Substitutions in a minibinder directed at a bacterial SCP2 domain-containing protein

The starting design is a 65-residue minibinder that lays two helices against a largely helical surface of its target, a bacterial SCP2 domain-containing protein. All structures and binding outcomes described here are computed, not measured.

Target sequence: MENNSETTMLGGQAIDAASVDPAEFAANVARASDEELAQAMSSELRGLILDEIFKRMQQHVRADRVRGVQAVIHWRIKGRPDGGVDEYQVVLENGQCTVSRELDREPRVAIELDGVDFLRLVTGGRSGPDLFMSGKLQVRGDLVFAAQVQGLFDIPKAA

Starting design: SEEFEEELKRILEKVQAKYEEYIASGMDPEAKKEFRRFSREQLKKVEKLFRKRERELEREARRRR

Backbone model:
């Protein structure tokens, strides 16, 4: 009972809700089985993990790659325990990346996949094209832009 | 470049169309095998395109130094 909110484990290592080192996070995901990632994505930590990932997208955009890019991206992360979808808006404009949970702008592209596949994608374990080709990632809108989104951000690497 | 994006578009649209055919078949096992074979072939082409693109970007980055 005492550990139900503070010590939930991912990949056999504790995730500190107050801070998460990107290289350590990527290593934890790489070591974890799909079942362990599914457990994390169905746990009370799901929201914290997703919020942190999108916060890091905002912080780690490749400035040279997004120069001149004007795009609104809607991410739909499936598989909430209540049957819903977590949605995030990523706006690329004026060399900046901003993220919010409000979908208040018309998207150039909407990208949909489950939480496990999303974790593999953002830590470099699977590519966007691979997930698309296997039917695990769905795209509405600008398909070519979607295939290139991953290259606009620095991907954390295991230390 | 325009050539990279146009070729990528052609590949991705073909895969999307093939996926839709598989779904429309009612997820027929033979259609699934065909989709997987087709998609594996197209993924190789996409990976080759991205490798070529990366070499081009590396050359451009070096010229700017």
């Amino acid at each position: 009972m005492e550990n139900n909110s503070e010590t939930t484990m991912l990949g056999g290592q504790a995730i500190d809700a107050a801070s998460v080192d990107p290289a350590e996070f990527a290593a934890n995901v790489a070591r974890a089985s799909d079942e362990e990632l599914a457990q994390a994505m169905s746990s009370e930590l799901r929201g914290l993990i997703l919020d942190e990932i999108f916060k890091r997208m905002q912080q780690h955009v490749r400035a040279d790659r997004v120069r001149g890019v004007q795009a609104v991206i809607h991410w739909r992360i499936k598989g909430r325990p209540d049957g819903g979808v977590d949605e995030y808006q990523v706006v690329l404009e004026n060399g900046q990346c901003t993220v919010s949970r409000e979908l208040d702008r018309e998207p150039r592209v909407a990208i949909e996949l489950d939480g496990v596949d999303f974790l593999r994608l953002v830590t470099g374990g699977r590519s966007g094209p691979d997930l698309f080709m296997s039917g695990k990632l769905q795209v509405r809108g600008d398909l070519v832009f979607a295939a290139q989104v991953q290259g606009l951000f620095d991907i954390p690497k295991a230390a | 470049s325009e050539e990279f994006e146009e070729e990528l578009k052609r590949i991705l649209e073909k895969v999307q169309a093939k996926y839709e055919e598989y779904i429309a078949s009612g997820m027929d096992p033979e259609a699934k095998k065909e989709f997987r074979r087709f998609s594996r072939e197209q993924l190789k082409k996409v990976e080759k395109l991205f490798r070529k693109r990366e070499r081009e970007l590396e050359r451009e980055a070096r010229r700017r130094r």

On binder helix 1, Phe4 rests against target Gln148, Glu5 and Lys9 against Val144, Leu12 against Phe132 and Leu143, and Val15 against Phe132 and Met133. On helix 2, Ser39, Gln42, Leu43 and Val46 gather around target Met133, with Ser39 hydrogen-bonded to its backbone, while Phe50 meets target Ala147 and Gln148. Each mutant is made from, and compared with, the best design so far, termed the reference.

1. Y19R replaces a helix 1 tyrosine that grazes target Gly135 and Gln138. The substitution is predicted to leave affinity for the target about the same, and it is not retained. Arg19 keeps a faint contact with Gly135, suggesting that its long side chain can stand in for a ring that is only loosely engaged.

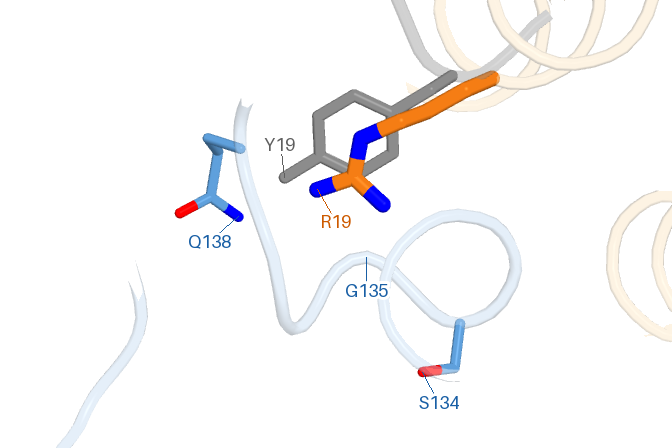
Y19R near target Ser134, Gly135 and Gln138, with the old side chain in gray, the new one in orange and target residues in blue. Only one of the repeated predictions is pictured each time, with dashes for its possible hydrogen bonds; a bond that most other predictions lack is treated as absent in the text.

2. Y19S puts a small polar residue in place of the same tyrosine, beside target Gly135 and Gln138. The complex is predicted to form less readily, so the reference stands. Ser19 has no stable target contact, binder Val15 leaves target Phe132, and binder Arg64 approaches the like-charged target Arg67. Since arginine is tolerated here, side-chain reach probably helps seat this end of the helix.

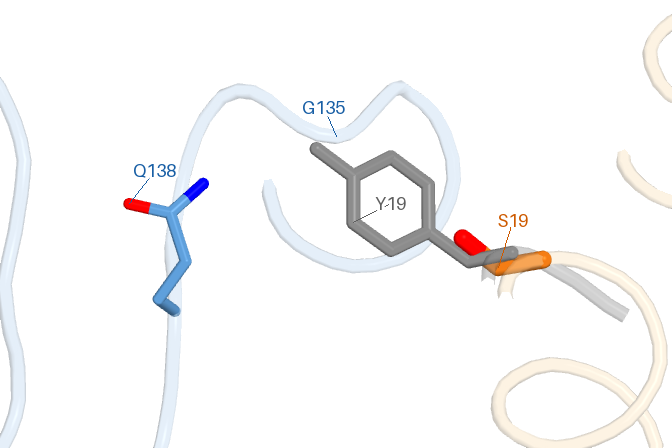
Y19S, shown with target Gly135 and Gln138.

3. E58N removes the charge of a helix 2 glutamate that has no lasting contact with the target. Predicted target engagement is comparable to that of the reference, which is kept. Asn58 also stays clear of the target, which probably explains the indifference.

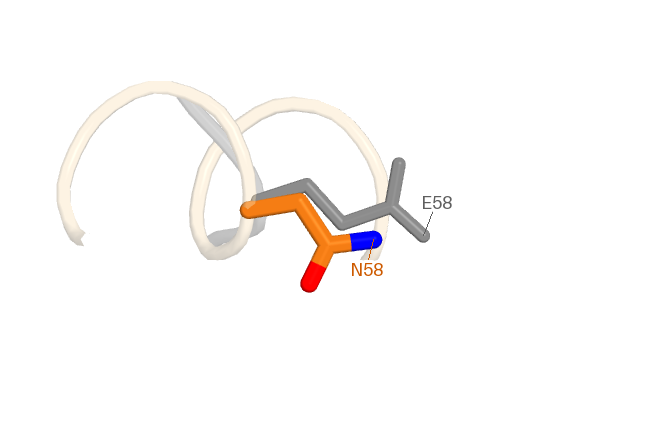
E58N, with no target residue near enough to be drawn.

4. E13D shortens a helix 1 glutamate that brushes target Leu143, while preserving its charge. The computed effect on binding is unfavorable, and Glu13 stays. Asp13 makes no persistent target contact, and binder Arg64 again lies near target Arg67. The shorter reach may contribute, as may the lower helix propensity of aspartate.

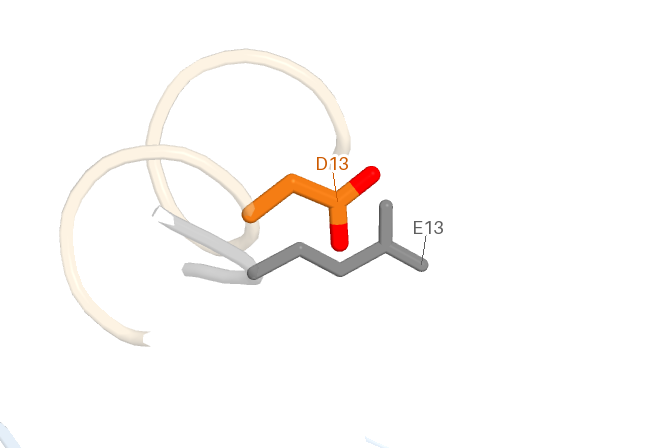
E13D, with no target residue within drawing distance.

5. E5R reverses the charge of a helix 1 residue lying against target Val144. The mutant is expected to bind less avidly and is set aside. Arg5 gives up the Val144 contact and sits close to target Arg108, so the likely cost is lost packing combined with repulsion between positive charges.

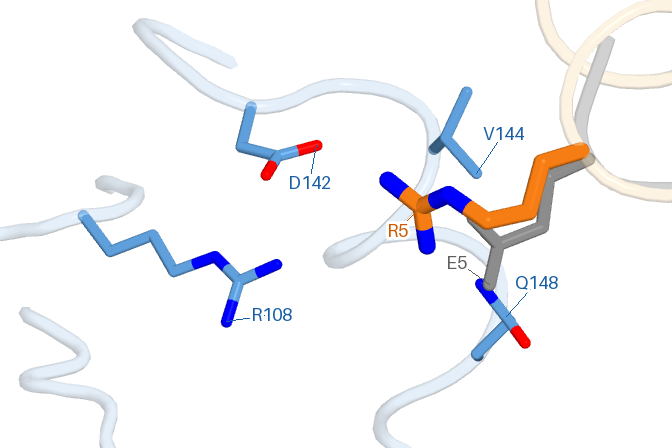
E5R among target Arg108, Asp142, Val144 and Gln148.

6. F50Y adds a hydroxyl to the helix 2 ring that meets target Ala147 and Gln148. The substitution greatly decreases predicted affinity and is not retained. The mutant cannot be placed reliably on the target, so its contacts are unknown. One possibility is that the site has neither room nor a hydrogen-bond partner for the added polar group.

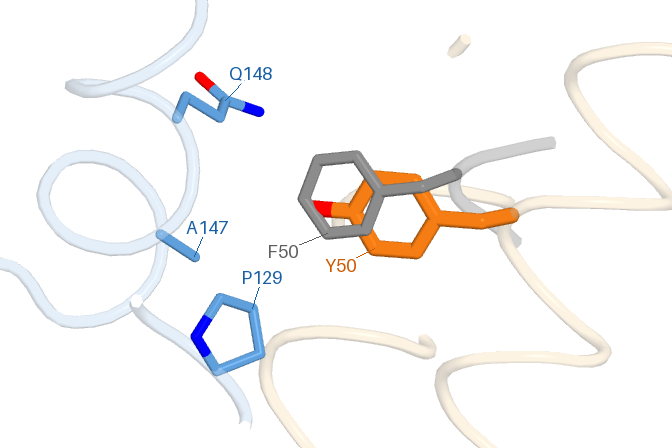
F50Y, shown with target Pro129, Ala147 and Gln148.

7. Q42R introduces a longer, charged side chain where the helix 2 glutamine lies against target Met133. The complex is predicted to form less readily, and Gln42 stays. Arg42 finds no stable partner. Binder Leu12 loses target Phe132, Val15 loses target Met133, and Ser39 loses its hydrogen bond, while binder Gln16 and Tyr19 pick up target Leu143 and Phe132, respectively. Disturbing the cluster around Met133 appears to shift the wider interface, at a cost the new contacts do not repay.

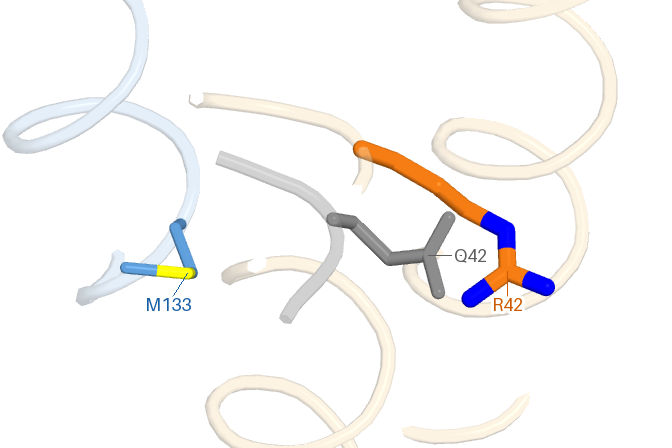
Q42R beside target Met133.

8. L8R places a charge at a helix 1 leucine in light contact with target Val144, Ala147 and Gln148. Predicted engagement is sharply reduced relative to the reference, which is kept. No dependable bound arrangement emerges. The leucine faces a mostly nonpolar patch, where a long, charged side chain is probably hard to accommodate.

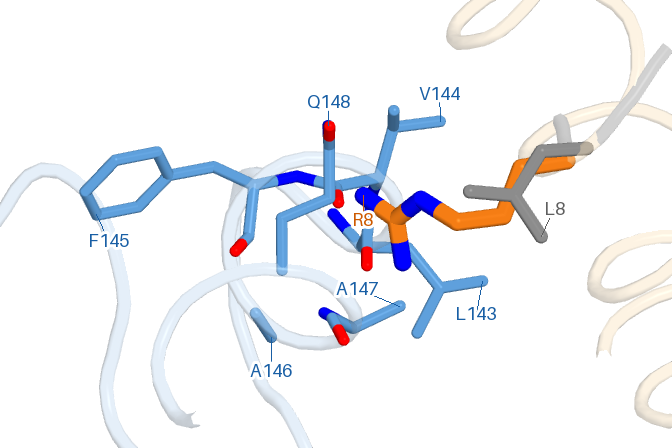
L8R superimposed on the pose of the reference, with target Leu143, Val144, Phe145, Ala146, Ala147 and Gln148.

9. F4S exchanges the ring near the start of helix 1, which rests on target Gln148, for a small polar group. The predicted effect on binding is strongly unfavorable, and Phe4 stays. The position of the mutant on the target is left uncertain. Serine presumably cannot replace the broad packing surface that the ring offers at this end of the interface.

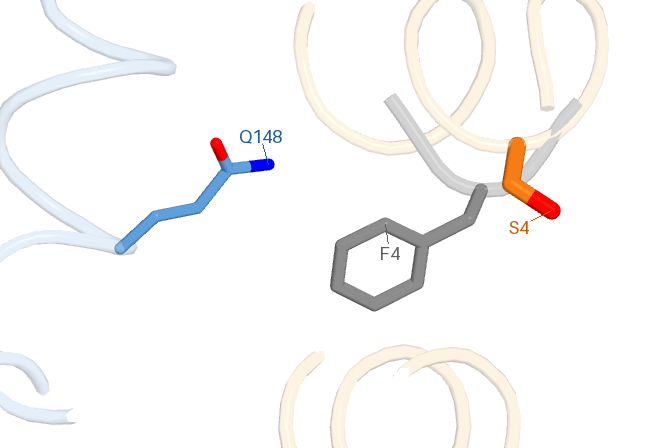
F4S beside target Gln148.

10. K9G removes the side chain of a helix 1 lysine that lies against target Val144. The mutant is expected to bind more avidly and becomes the reference. Gly9 only skims Val144, and the contacts do not explain the gain, particularly as glycine usually destabilizes helices. Removing bulk or positive charge may let the helix settle more comfortably.

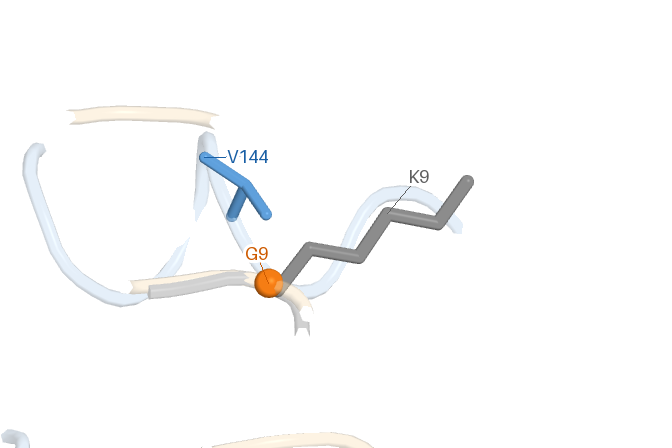
K9G beside target Val144.

11. Y19R is made on the K9G reference, in which Tyr19 now sits against target Gly135. The substitution decreases predicted affinity and is not retained. Arg19 holds the Gly135 contact and binder Leu8 gains target Val144, but binder Val15 loses target Phe132 and Ser39 loses its hydrogen bond to target Met133. The tyrosine seems harder to replace once it is more closely engaged than in the starting design.

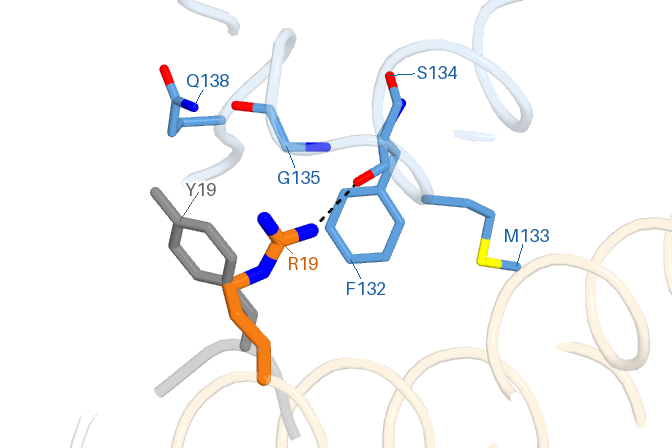
Y19R in the K9G background, with target Phe132, Met133, Ser134, Gly135 and Gln138.

12. E54M substitutes an uncharged, nonpolar side chain for a helix 2 glutamate that forms a salt bridge with target Arg65. The complex is predicted to form far less readily, so Glu54 stays. No trustworthy binding mode is obtained. Methionine cannot form the ion pair, which suggests that this interaction helps fix the later part of helix 2 on the target.

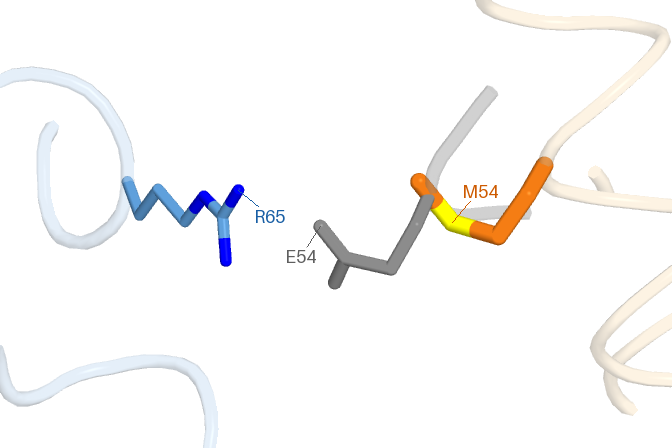
E54M beside target Arg65.

13. L8I swaps the leucine that lightly touches target Val144, Ala147 and Gln148 for its β-branched isomer. Computed engagement falls far below that of the reference, which is kept. As with L8R, the mutant has no reliable placement. Hydrophobicity alone therefore seems insufficient at this position, and the shape or helix preference of leucine probably matters too.

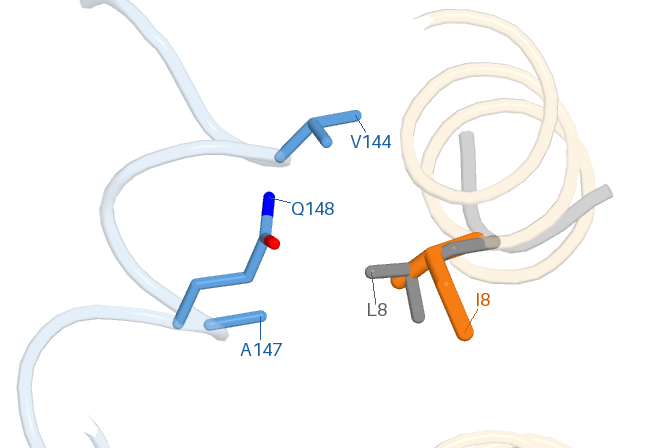
L8I superimposed on the pose of the reference, with target Val144, Ala147 and Gln148.

14. I11F installs an aromatic ring at a helix 1 isoleucine in marginal contact with target Met133. The predicted effect on binding is strongly unfavorable, and Ile11 stays. The modelled complex is too uncertain to assign contacts. The larger ring may crowd the residues around Met133 or disturb packing between the binder's own helices.

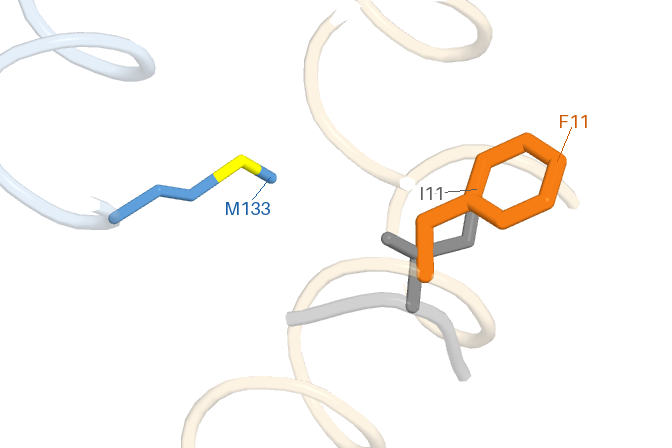
I11F beside target Met133.

15. F50L places a smaller aliphatic side chain where the phenylalanine of the reference contacts target Pro129, Ala147 and Gln148. The mutant is expected to bind more avidly, making K9G/F50L the reference. Leu50 keeps only Pro129, but helix 1 gains contacts: Leu8 rests on target Val144, and Gln16 lies against target Leu143 and hydrogen-bonds to the backbone of target Val139. Taken with F50Y, this suggests that less bulk at position 50 allows the other helix to seat better.

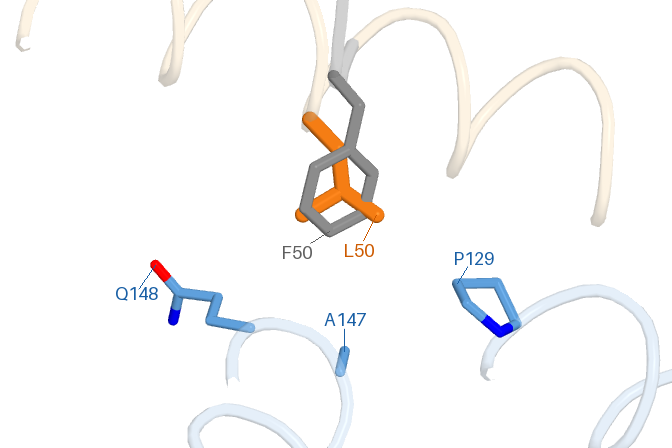
F50L, shown with target Pro129, Ala147 and Gln148.

16. Y19R is made on K9G/F50L, where Tyr19 lies against both Gly135 and Gln138 of the target. The substitution lowers predicted affinity and is not retained. Arg19 keeps Gly135 alone. Binder Leu8 gains target Ala147, but binder Phe35 parts from target Met133, Ser134 and Gly135. As in mutant 11, a well-seated tyrosine appears to support surrounding contacts in a way that arginine does not.

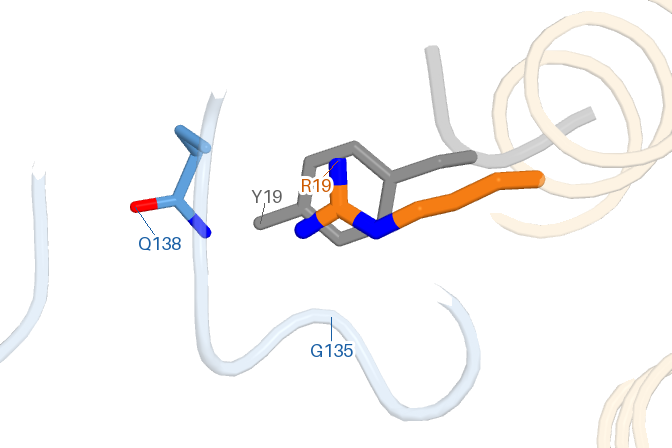
Y19R in the K9G/F50L background, with target Gly135 and Gln138.

17. Q42N shortens the glutamine lying against target Met133 by one methylene, preserving the amide. The complex is predicted to form far less readily, and the reference stands. Asn42 has no stable target contact. Binder Leu8 gains target Gln148 and binder Glu47 hydrogen-bonds to target Ser127, but binder Glu5 and Leu12 lose target Val144 and Phe132, respectively, and the hydrogen bond from Gln16 to target Val139 is gone. Together with Q42R, this implies that glutamine has the length and neutrality to fit alongside Met133.

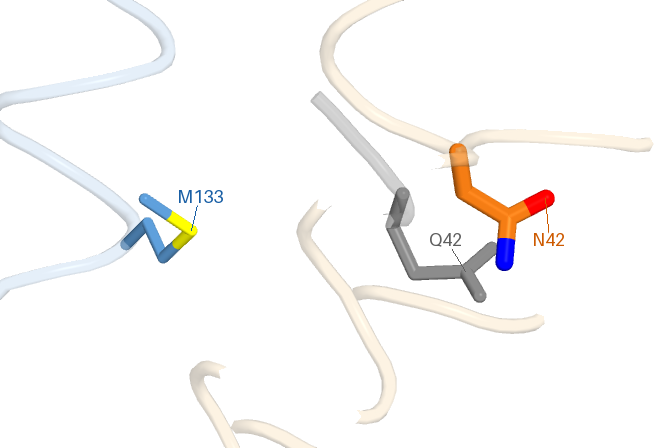
Q42N beside target Met133.

The best design overall is K9G/F50L. It is predicted to bind far better than the starting design, and its interface is modelled with confidence.

Final design: SEEFEEELGRILEKVQAKYEEYIASGMDPEAKKEFRRFSREQLKKVEKLLRKRERELEREARRRR

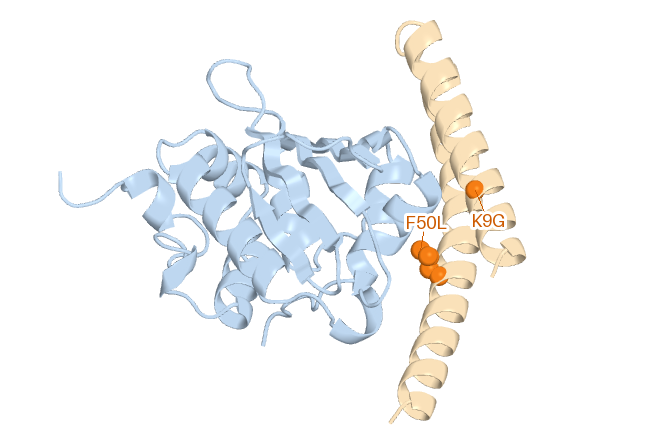
The whole final complex, with the target in pale blue, the binder in pale orange and the K9G/F50L substitutions as orange spheres.

The predictions favor a binder that encloses target Met133 and covers the nonpolar residues Pro129, Phe132, Leu143 and Val144. Aliphatic side chains at binder positions 8, 12, 15, 43, 46 and 50 supply much of this packing, with aromatic residues at 4, 19 and 35 around it. Binder Ser39 and Gln16 add hydrogen bonds to the target backbone, Gln42 flanks Met133, and Glu54 pairs with target Arg62 and Arg65. The roles of positions 12, 15, 16, 35, 39, 43 and 46 rest on modelled contacts alone, since none is substituted.

Among the residues compared, the predictions prefer phenylalanine at 4, leucine at 8 and 50, glycine at 9, isoleucine at 11, glutamine at 42, glutamate at 5, 13 and 54, and tyrosine at 19 once that residue is closely engaged. They disfavor positive charge at 5, near target Arg108, a small side chain at 4 or 19, added bulk at 11 or 50, and loss of the acid at 54. Even conservative exchanges at 8, 13 and 42 weaken predicted binding, so this surface appears to call for side chains matched in length and shape as well as in chemical class.